# Replacements in a minibinder against a Paracoccus cyclic nucleotide-binding domain-containing protein

Target sequence: MSHRLTELHRRIAGQSRLFAGLPAGMTDRLLDSAQVLRLARGQALFHQGDPATAIHIMAEGWVKLYRIAPNGAEAVVGVMTRGQSFGEPIALRRADYPVSAEASTASEVVALPAQAFAEPAASRFPEAASSILWRPSCTCKALASRSSS

Starting binder: MFTLDEMREVFLKIIKKLYSDEEFEKIKKEQKEFVEELKEDGDEDLLDMFEDIYLSALQNGLGR

A model of the two together, with the target as the first chain:
């Protein structure tokens, strides 16, 4: 199974909001470190609690994100398809995934190693990472508490 | 300004296109409960992940 990005994978992934505002050529350099993961329907991309080692960009298909609460209840958090990225703030903080990801259809997912962003993120993405992680308009108590501290 | 309820509505539009009516109603109920828990005492990583997914959907126009 080939993990190499095709031209189509690079075009779809390169238009992600993840790369907005980067200097010329930087998107291509980051994508040079990426791999494509091919998932069958029902196959896990990652599990809740796994170390967040990659940022993911959907190239094709659908991936379901869901969590299991401490009481065992399951909830679909979202579904991702072509062009959507996910896991940025978690991977940049080097935290663990708070949700599981599972393919709902046969899927192709571009995986960017979080390490590719670690040092460049400190110098290249300070405001993008900041705006992704913080929302002053959120009405949640936890977000309001974090935002107002 | 957007709220957790507004984020949920965007996701429901996407989910409705992907799942049968029966599956959609189940997901709708489960996600309502999830959003209510986030409002009361949401974990930072869950909140960040939910917002990350929402922003990604808006950029791709999937919430229209």
């Amino acid at each position: 199974m080939s993990h190499r990005l095709t031209e189509l994978h690079r075009r779809i992934a390169g238009q992600s909001r993840l790369f907005a505002g980067l200097p010329a050529g930087m998107t291509d350099r980051l994508l040079d470190s990426a791999q494509v993961l091919r998932l069958a329907r029902g196959q896990a991309l990652f599990h809740q609690g796994d170390p967040a080692t990659a940022i993911h960009i959907m190239a094709e298909g659908w991936v379901k994100l869901y969590r299991i609460a401490p009481n065992g209840a399951e909830a679909v958090v979202g579904v991702m398809t072509r062009g959507q990225s996910f896991g940025e703030p978690i991977a940049l903080r080097r935290a663990d995934y708070p949700v599981s990801a599972e393919a709902s259809t046969a899927s192709e997912v571009v995986a960017l190693p979080a390490q590719a962003f670690a040092e460049p993120a400190a110098s290249r993405f300070p405001e993008a990472a900041s705006s992704i992680l913080w929302r002053p308009s959120c009405t949640c108590k936890a977000l309001a508490s974090r935002s107002s501290s | 300004m957007f709220t957790l309820d507004e984020m949920r509505e965007v996701f429901l539009k996407i989910i409705k296109k992907l799942y049968s009516d029966e599956e959609f109603e189940k997901i709708k109920k489960e996600q309502k409960e999830f959003v209510e828990e986030l409002k009361e005492d949401g974990d930072e990583d869950l909140l960040d992940m939910f917002e990350d997914i929402y922003l990604s959907a808006l950029q791709n126009g999937l919430g229209r």

The target is a cyclic nucleotide-binding domain-containing protein from Paracoccus, and the binder is a three-helix design of 64 residues. Helices 1 and 2 rest against target strands carrying Trp62, Arg67 and the stretch from Ala75 to Val79. Helix 3 covers a largely hydrophobic patch around target Leu65, Phe86, Pro98 and Val99, and forms salt bridges with target Arg17 and Arg93.

All structures and binding outcomes here are computed predictions, with nothing measured in the laboratory. Each trial is compared with the reference, the best design so far, which at first is the starting binder.

## Trial 1: L18Y

Binder Leu18, in helix 1, lies against target Trp62 and Val79. With tyrosine in its place, the design ranks lower. No reliable binding pose emerges, so the cause is uncertain, although the larger ring may be hard to accommodate among the present neighbours.

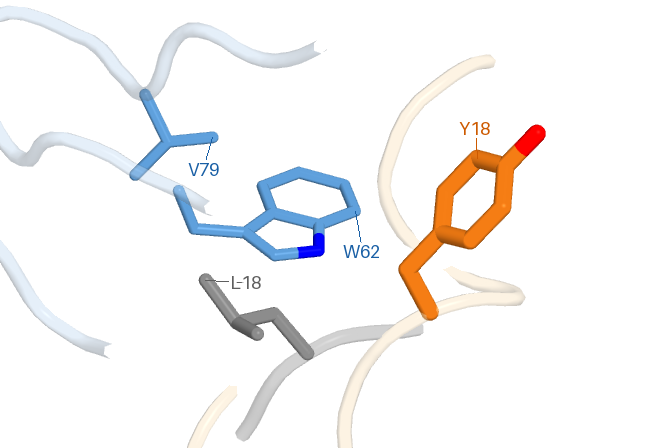
L18Y beside target Trp62 and Val79, with the old side chain in gray, the new one in orange and target residues in blue. Throughout, dashed lines are the polar contacts of just the one model drawn; the text goes by what most predictions agree on, which may be fewer bonds.

## Trial 2: M49Y

Tyrosine replaces Met49, which reaches from binder helix 3 to target Phe86, Gly87, Pro98 and Val99. The variant ranks below the reference. Its position on the target is unclear, but a hydroxyl group plausibly costs too much to bury in this mostly nonpolar pocket.

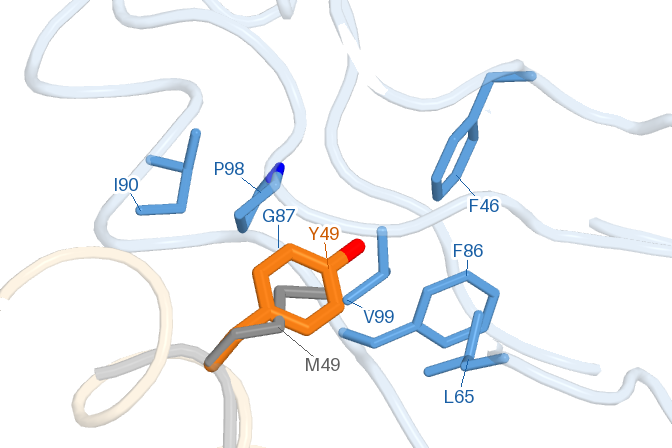
M49Y among target residues including Leu65, Phe86, Pro98 and Val99.

## Trial 3: L18I

Binder Leu18, the contact for target Trp62 and Val79, becomes its isomer isoleucine. The ranking is essentially unchanged, and the reference keeps leucine. Ile18 still meets Trp62 but loses Val79, suggesting that a similar hydrophobic side chain can manage without that contact.

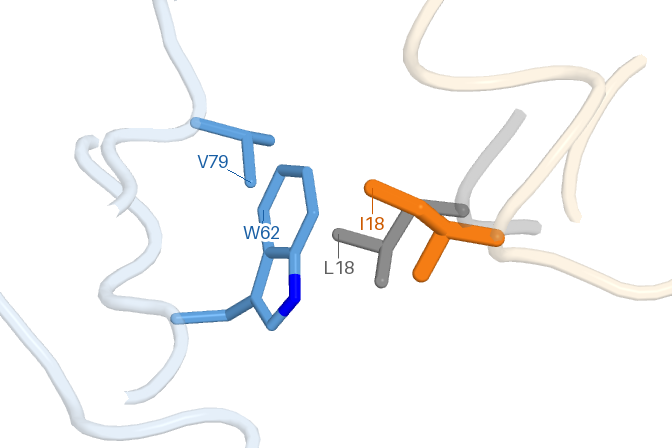
L18I next to target Trp62 and Val79.

## Trial 4: E44L

Glu44, early in binder helix 3, leans on target Arg146 and is replaced by leucine. The two designs rank about level, so the replacement is not kept. Leu44 touches target Arg93 instead. Trading one arginine contact for another seems to matter little, and the negative charge appears dispensable.

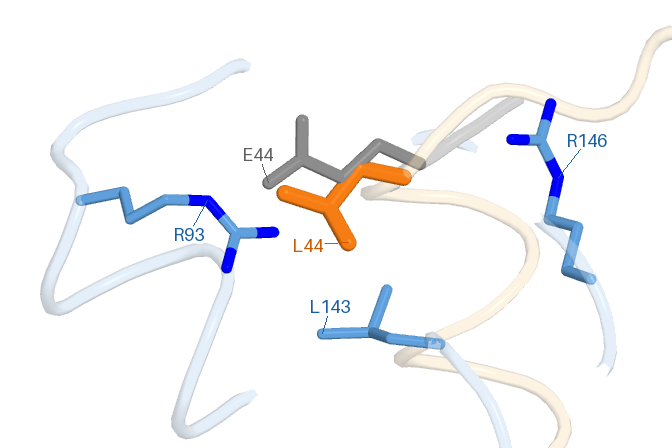
E44L with target Arg93, Leu143 and Arg146.

## Trial 5: E30D+L38V+E51K

Two side chains in binder helix 2 are shortened: Glu30, which contacts target Ala75, and Leu38, which has no lasting target contact. In helix 3, Glu51, which grazes target Cys138 and Leu143, has its charge reversed. This combination ranks far lower and yields no dependable pose. Aspartate and valine favor helices less than the residues they replace, and lysine adds positive charge near an arginine-rich site, but these possible causes cannot be separated.

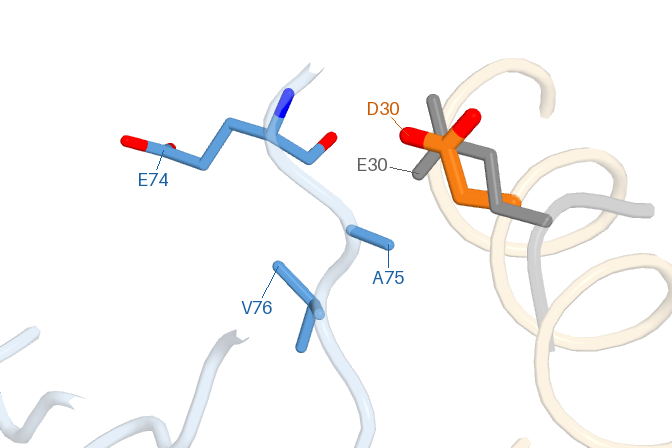
E30D alongside target Glu74, Ala75 and Val76.

## Trial 6: D43G

Glycine takes the place of Asp43, which sits in the loop before binder helix 3 and only brushes target Arg146. The result ranks lower, with the complex poorly defined. So faint a contact hardly explains the drop. Aspartate often caps the start of a helix, and glycine may loosen this junction.

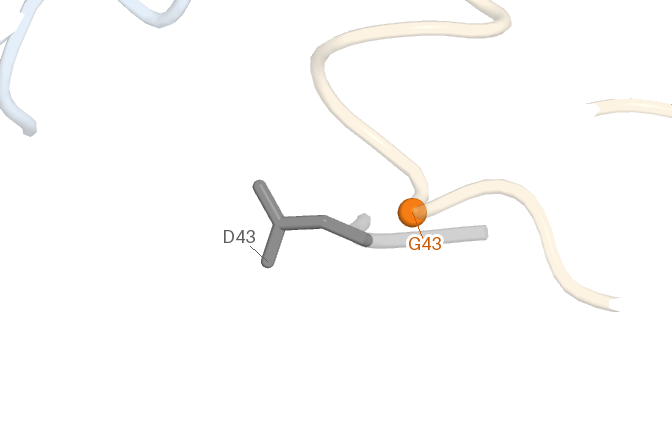
D43G, with no target residue near enough to be drawn.

## Trial 7: A57P

Ala57 of binder helix 3, in marginal contact with target Gln84, becomes proline. The design falls far below the reference and cannot be placed on the target with confidence. Proline lacks the backbone NH needed for helical hydrogen bonding, so it probably distorts the segment where binder Ser56 and Asn60 bond to the target backbone.

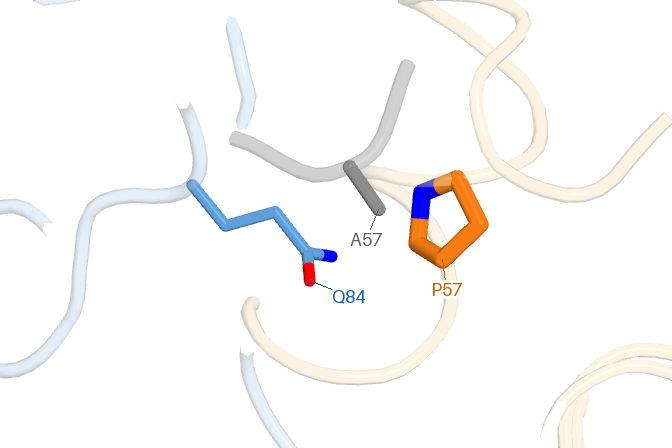
A57P near target Gln84.

## Trial 8: L47W

In binder helix 3, Leu47 nestles against target Cys140, Leu143 and Arg146. Its replacement by tryptophan ranks lower. Trp47 meets target Lys141 and Ala144 instead. Binder Glu37 gains packing against target Arg67, but binder Leu18 leaves target Val79, and binder Asn60 loses its hydrogen bond to the target Gly83 backbone. These distant changes suggest that the bulky ring shifts the whole binder.

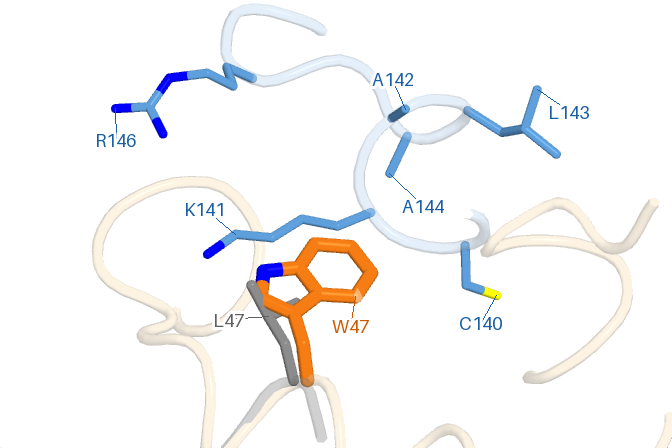
L47W with target Cys140 through Ala144, and Arg146.

## Trial 9: F2D+L18N+Q31E

Binder Phe2, near the N terminus and without a steady target contact, becomes aspartate. Leu18, against target Trp62 and Val79, becomes asparagine. Gln31 in helix 2, hydrogen-bonded to the backbone of target Val77, becomes glutamate. Together they rank far lower, and no trustworthy pose results. Asparagine puts a polar group on a hydrophobic surface, and glutamate cannot donate a hydrogen bond as glutamine can. Either could contribute, as could losing the Phe2 ring.

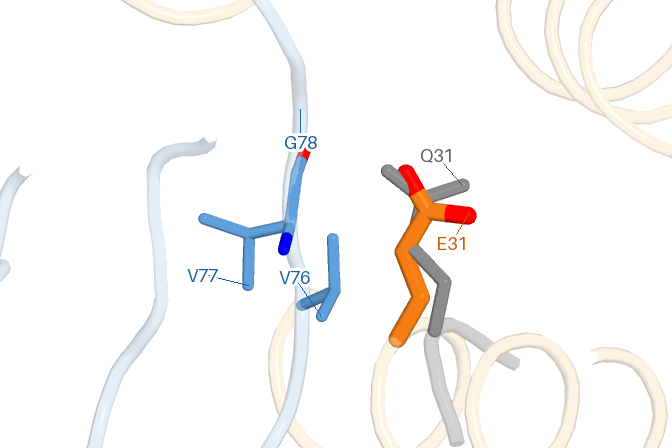
Q31E beside target Val76, Val77 and Gly78.

## Trial 10: M49H

Histidine is tried at binder Met49, in the pocket formed by target Phe86, Gly87, Pro98 and Val99. It ranks lower than methionine, and the binding geometry is unresolved. As with tyrosine, the likely difficulty is burying polar atoms among hydrophobic side chains.

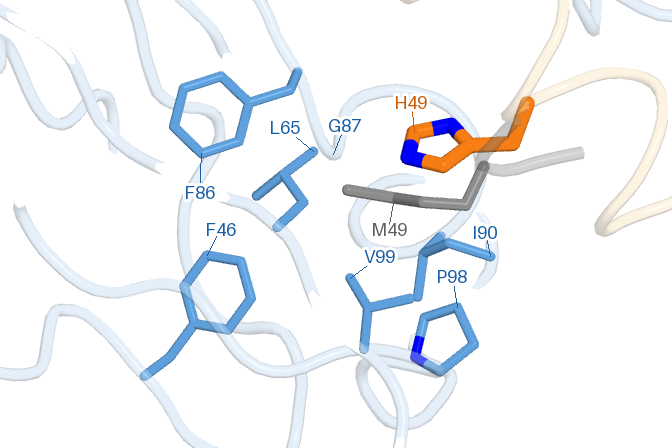
M49H surrounded by target residues including Phe86, Gly87, Pro98 and Val99.

## Trial 11: D45G

Asp45 in binder helix 3 forms a salt bridge with target Arg93 and touches target Ile90 and Pro98. Changing it to glycine lowers the ranking. There is no convincing pose to inspect, but glycine cannot form the salt bridge and may also destabilize the helix.

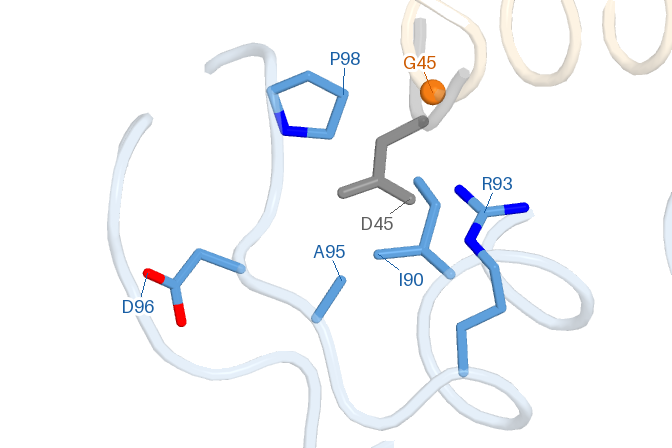
D45G with target Ile90, Arg93, Ala95, Asp96 and Pro98.

## Trial 12: M49F

Phenylalanine replaces binder Met49, which contacts target Phe86, Gly87, Pro98 and Val99. The design ranks higher and becomes the reference. Phe49 keeps those partners and also reaches target Leu65 and Ile90. Its ring probably fills the pocket more completely, without the polar atoms of tyrosine or histidine.

Elsewhere, binder Phe11 meets target Met80, and binder Ile53 meets target Phe86. Binder Asp52 gains a hydrogen bond to the target Glu88 backbone while losing its own backbone bond to target Arg17. Binder Asp45 and Leu62 lose contact with target Pro98 and Gln84, respectively.

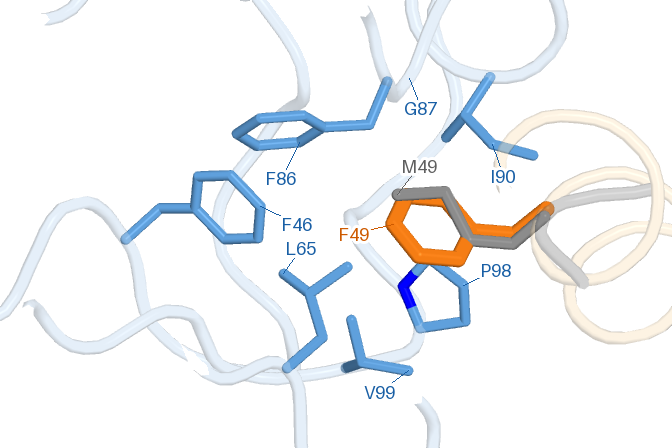
M49F amid target Phe46, Leu65, Phe86, Gly87, Ile90, Pro98 and Val99.

## Trial 13: I15M

Ile15 in binder helix 1 rests on target Val79 and is changed to methionine. This ranks above the reference and is carried forward with M49F. Met15 retains Val79 and adds target Val76, presumably because the longer, flexible chain reaches farther along the strand.

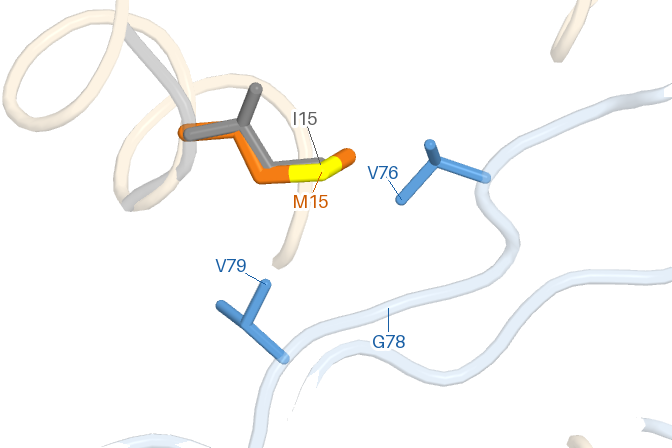
I15M next to target Val76, Gly78 and Val79.

## Trial 14: L18Y+Q31F+Q59A

In the current reference, binder Leu18 touches only target Trp62, Gln31 bonds to the backbone of target Val77, and Gln59 in helix 3 skims target Arg17. They become tyrosine, phenylalanine and alanine, respectively. The combination ranks higher, and all three replacements enter the reference.

Tyr18 spans target Trp62, Val79 and Thr81, Phe31 packs against target Val77 in place of the hydrogen bond, and Ala59 sits against target Arg17. Binder Tyr19 now meets target Trp62, and binder Leu62 regains target Gln84. Meanwhile, binder Phe11 leaves target Met80, and binder Ile14 leaves target Trp62 and Val79.

Broader aromatic coverage of the strands may explain the gain, but no single replacement can be credited. L18Y alone ranks lower in the starting binder, so its effect may depend on the other replacements, or they may simply outweigh its cost.

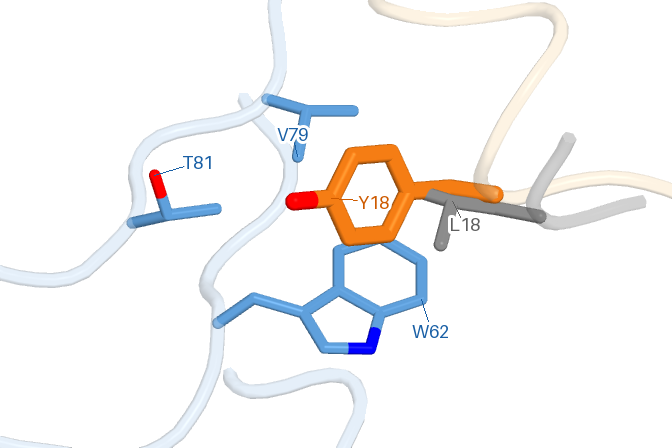
L18Y with target Trp62, Val79 and Thr81.

## Trial 15: E44Y

Binder Glu44, now only in glancing contact with target Arg93 and Lys141, becomes tyrosine. A lower ranking follows. Tyr44 lies against target Leu143, while in helix 1 binder Phe11 picks up target Val76 and Val77 and binder Met15 loses Val76. Since leucine is tolerated here in the starting binder, a shift caused by the ring seems a likelier cause than the lost charge.

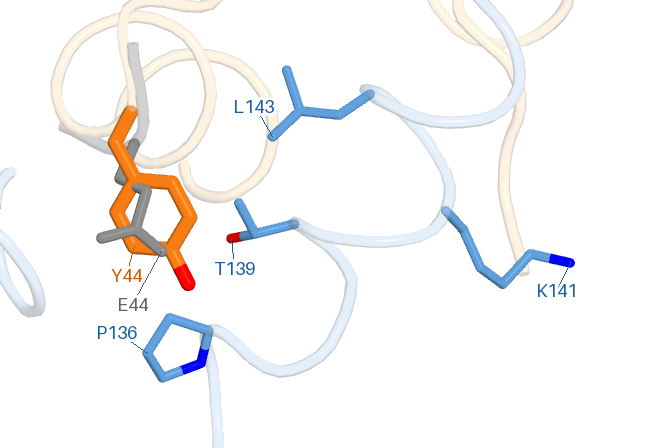
E44Y near target Pro136, Thr139, Lys141 and Leu143.

## Trial 16: F31M+F49W+S56N

Binder Phe31, against target Val77, becomes methionine. Phe49, in the pocket around target Phe86, becomes tryptophan, and Ser56, bonded to the target Ser85 backbone, becomes asparagine. The set ranks lower than the reference.

Met31 still touches Val77, and Trp49 adds target Phe46 and Tyr97 to the pocket contacts. Asn56 keeps the backbone bond, adds one to the Ser85 side chain and packs against target Gln84 and Ser85. Binder Met15 moves from target Val76 to Val77, and binder Glu30 bonds to the Val76 backbone. Binder Lys39 loses its backbone bond to target Arg146, and binder Asp48 leaves target Pro89. Tryptophan may overfill the pocket despite the added contacts, though this trial does not isolate it.

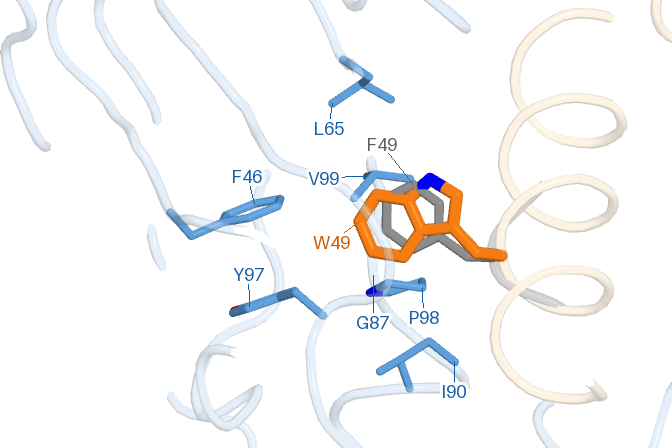
F49W among target residues including Phe46, Leu65, Ile90 and Tyr97.

## Trial 17: F49I

Isoleucine replaces binder Phe49, whose ring contacts target Leu65, Phe86, Gly87, Ile90, Pro98 and Val99. The variant ranks far lower. Ile49 reaches only Ile90 and Pro98, so the shorter, branched side chain probably leaves much of the pocket empty. Binder Met15, Lys39 and Leu62 also lose their respective contacts with target Val76, Arg146 and Gln84.

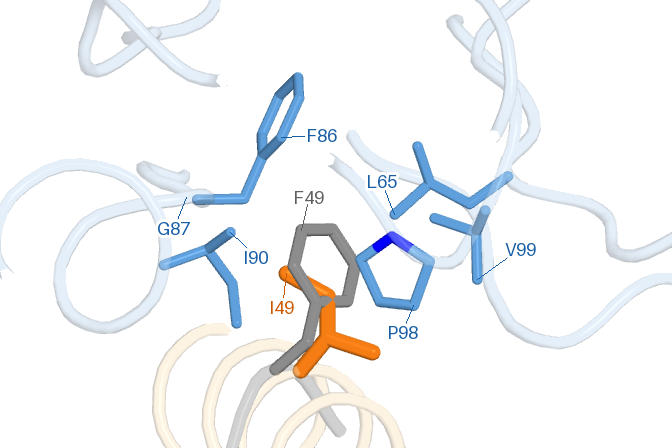
F49I with target Leu65, Phe86, Gly87, Ile90, Pro98 and Val99.

## Final design: I15M+L18Y+Q31F+M49F+Q59A

The best design is the reference from trial 14. It ranks far higher than the starting binder, and its interface is predicted with confidence.

Final binder: MFTLDEMREVFLKIMKKYYSDEEFEKIKKEFKEFVEELKEDGDEDLLDFFEDIYLSALANGLGR

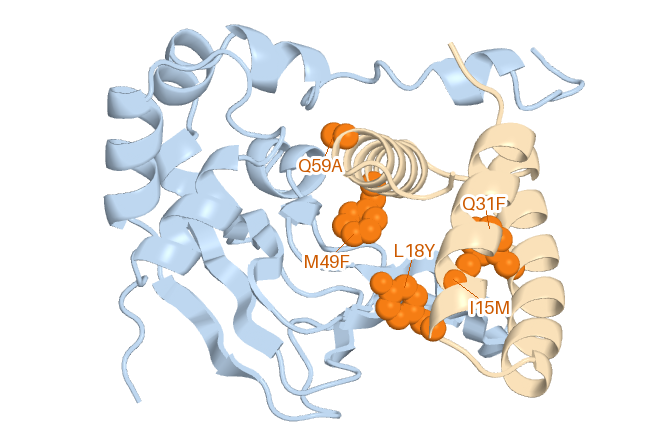
The final complex, with the target in pale blue, the binder in pale orange and the side chains of I15M+L18Y+Q31F+M49F+Q59A as orange spheres.

## What this target wants from a binder

The predictions most clearly favor a nonpolar aromatic ring at binder position 49, in the pocket lined by target Leu65, Phe86, Ile90, Pro98 and Val99. Phenylalanine ranks above methionine, whereas tyrosine and histidine rank below it, and isoleucine falls far short of phenylalanine.

Along the target strands, they favor hydrophobic coverage: methionine at binder position 15 near target Val76, and a sizeable nonpolar or aromatic residue at 18 against target Trp62. Binder Tyr18, Phe31 and Ala59 are supported only as a set.

The favored model also retains salt bridges from binder Glu37 to target Arg67, from Asp45 and Asp48 to target Arg93, and from Asp52 to target Arg17. Of these acids, only Asp45 is tested by replacement. Binder Phe34, Leu46 and Ile53 supply further hydrophobic packing, while Ser56 and Asn60 hydrogen-bond to the target backbone.

For predicted binding, the replacements to avoid include polar rings or a short branched chain at binder position 49, bulky aromatics at 44 and 47, glycine at 43 or 45, and proline within helix 3.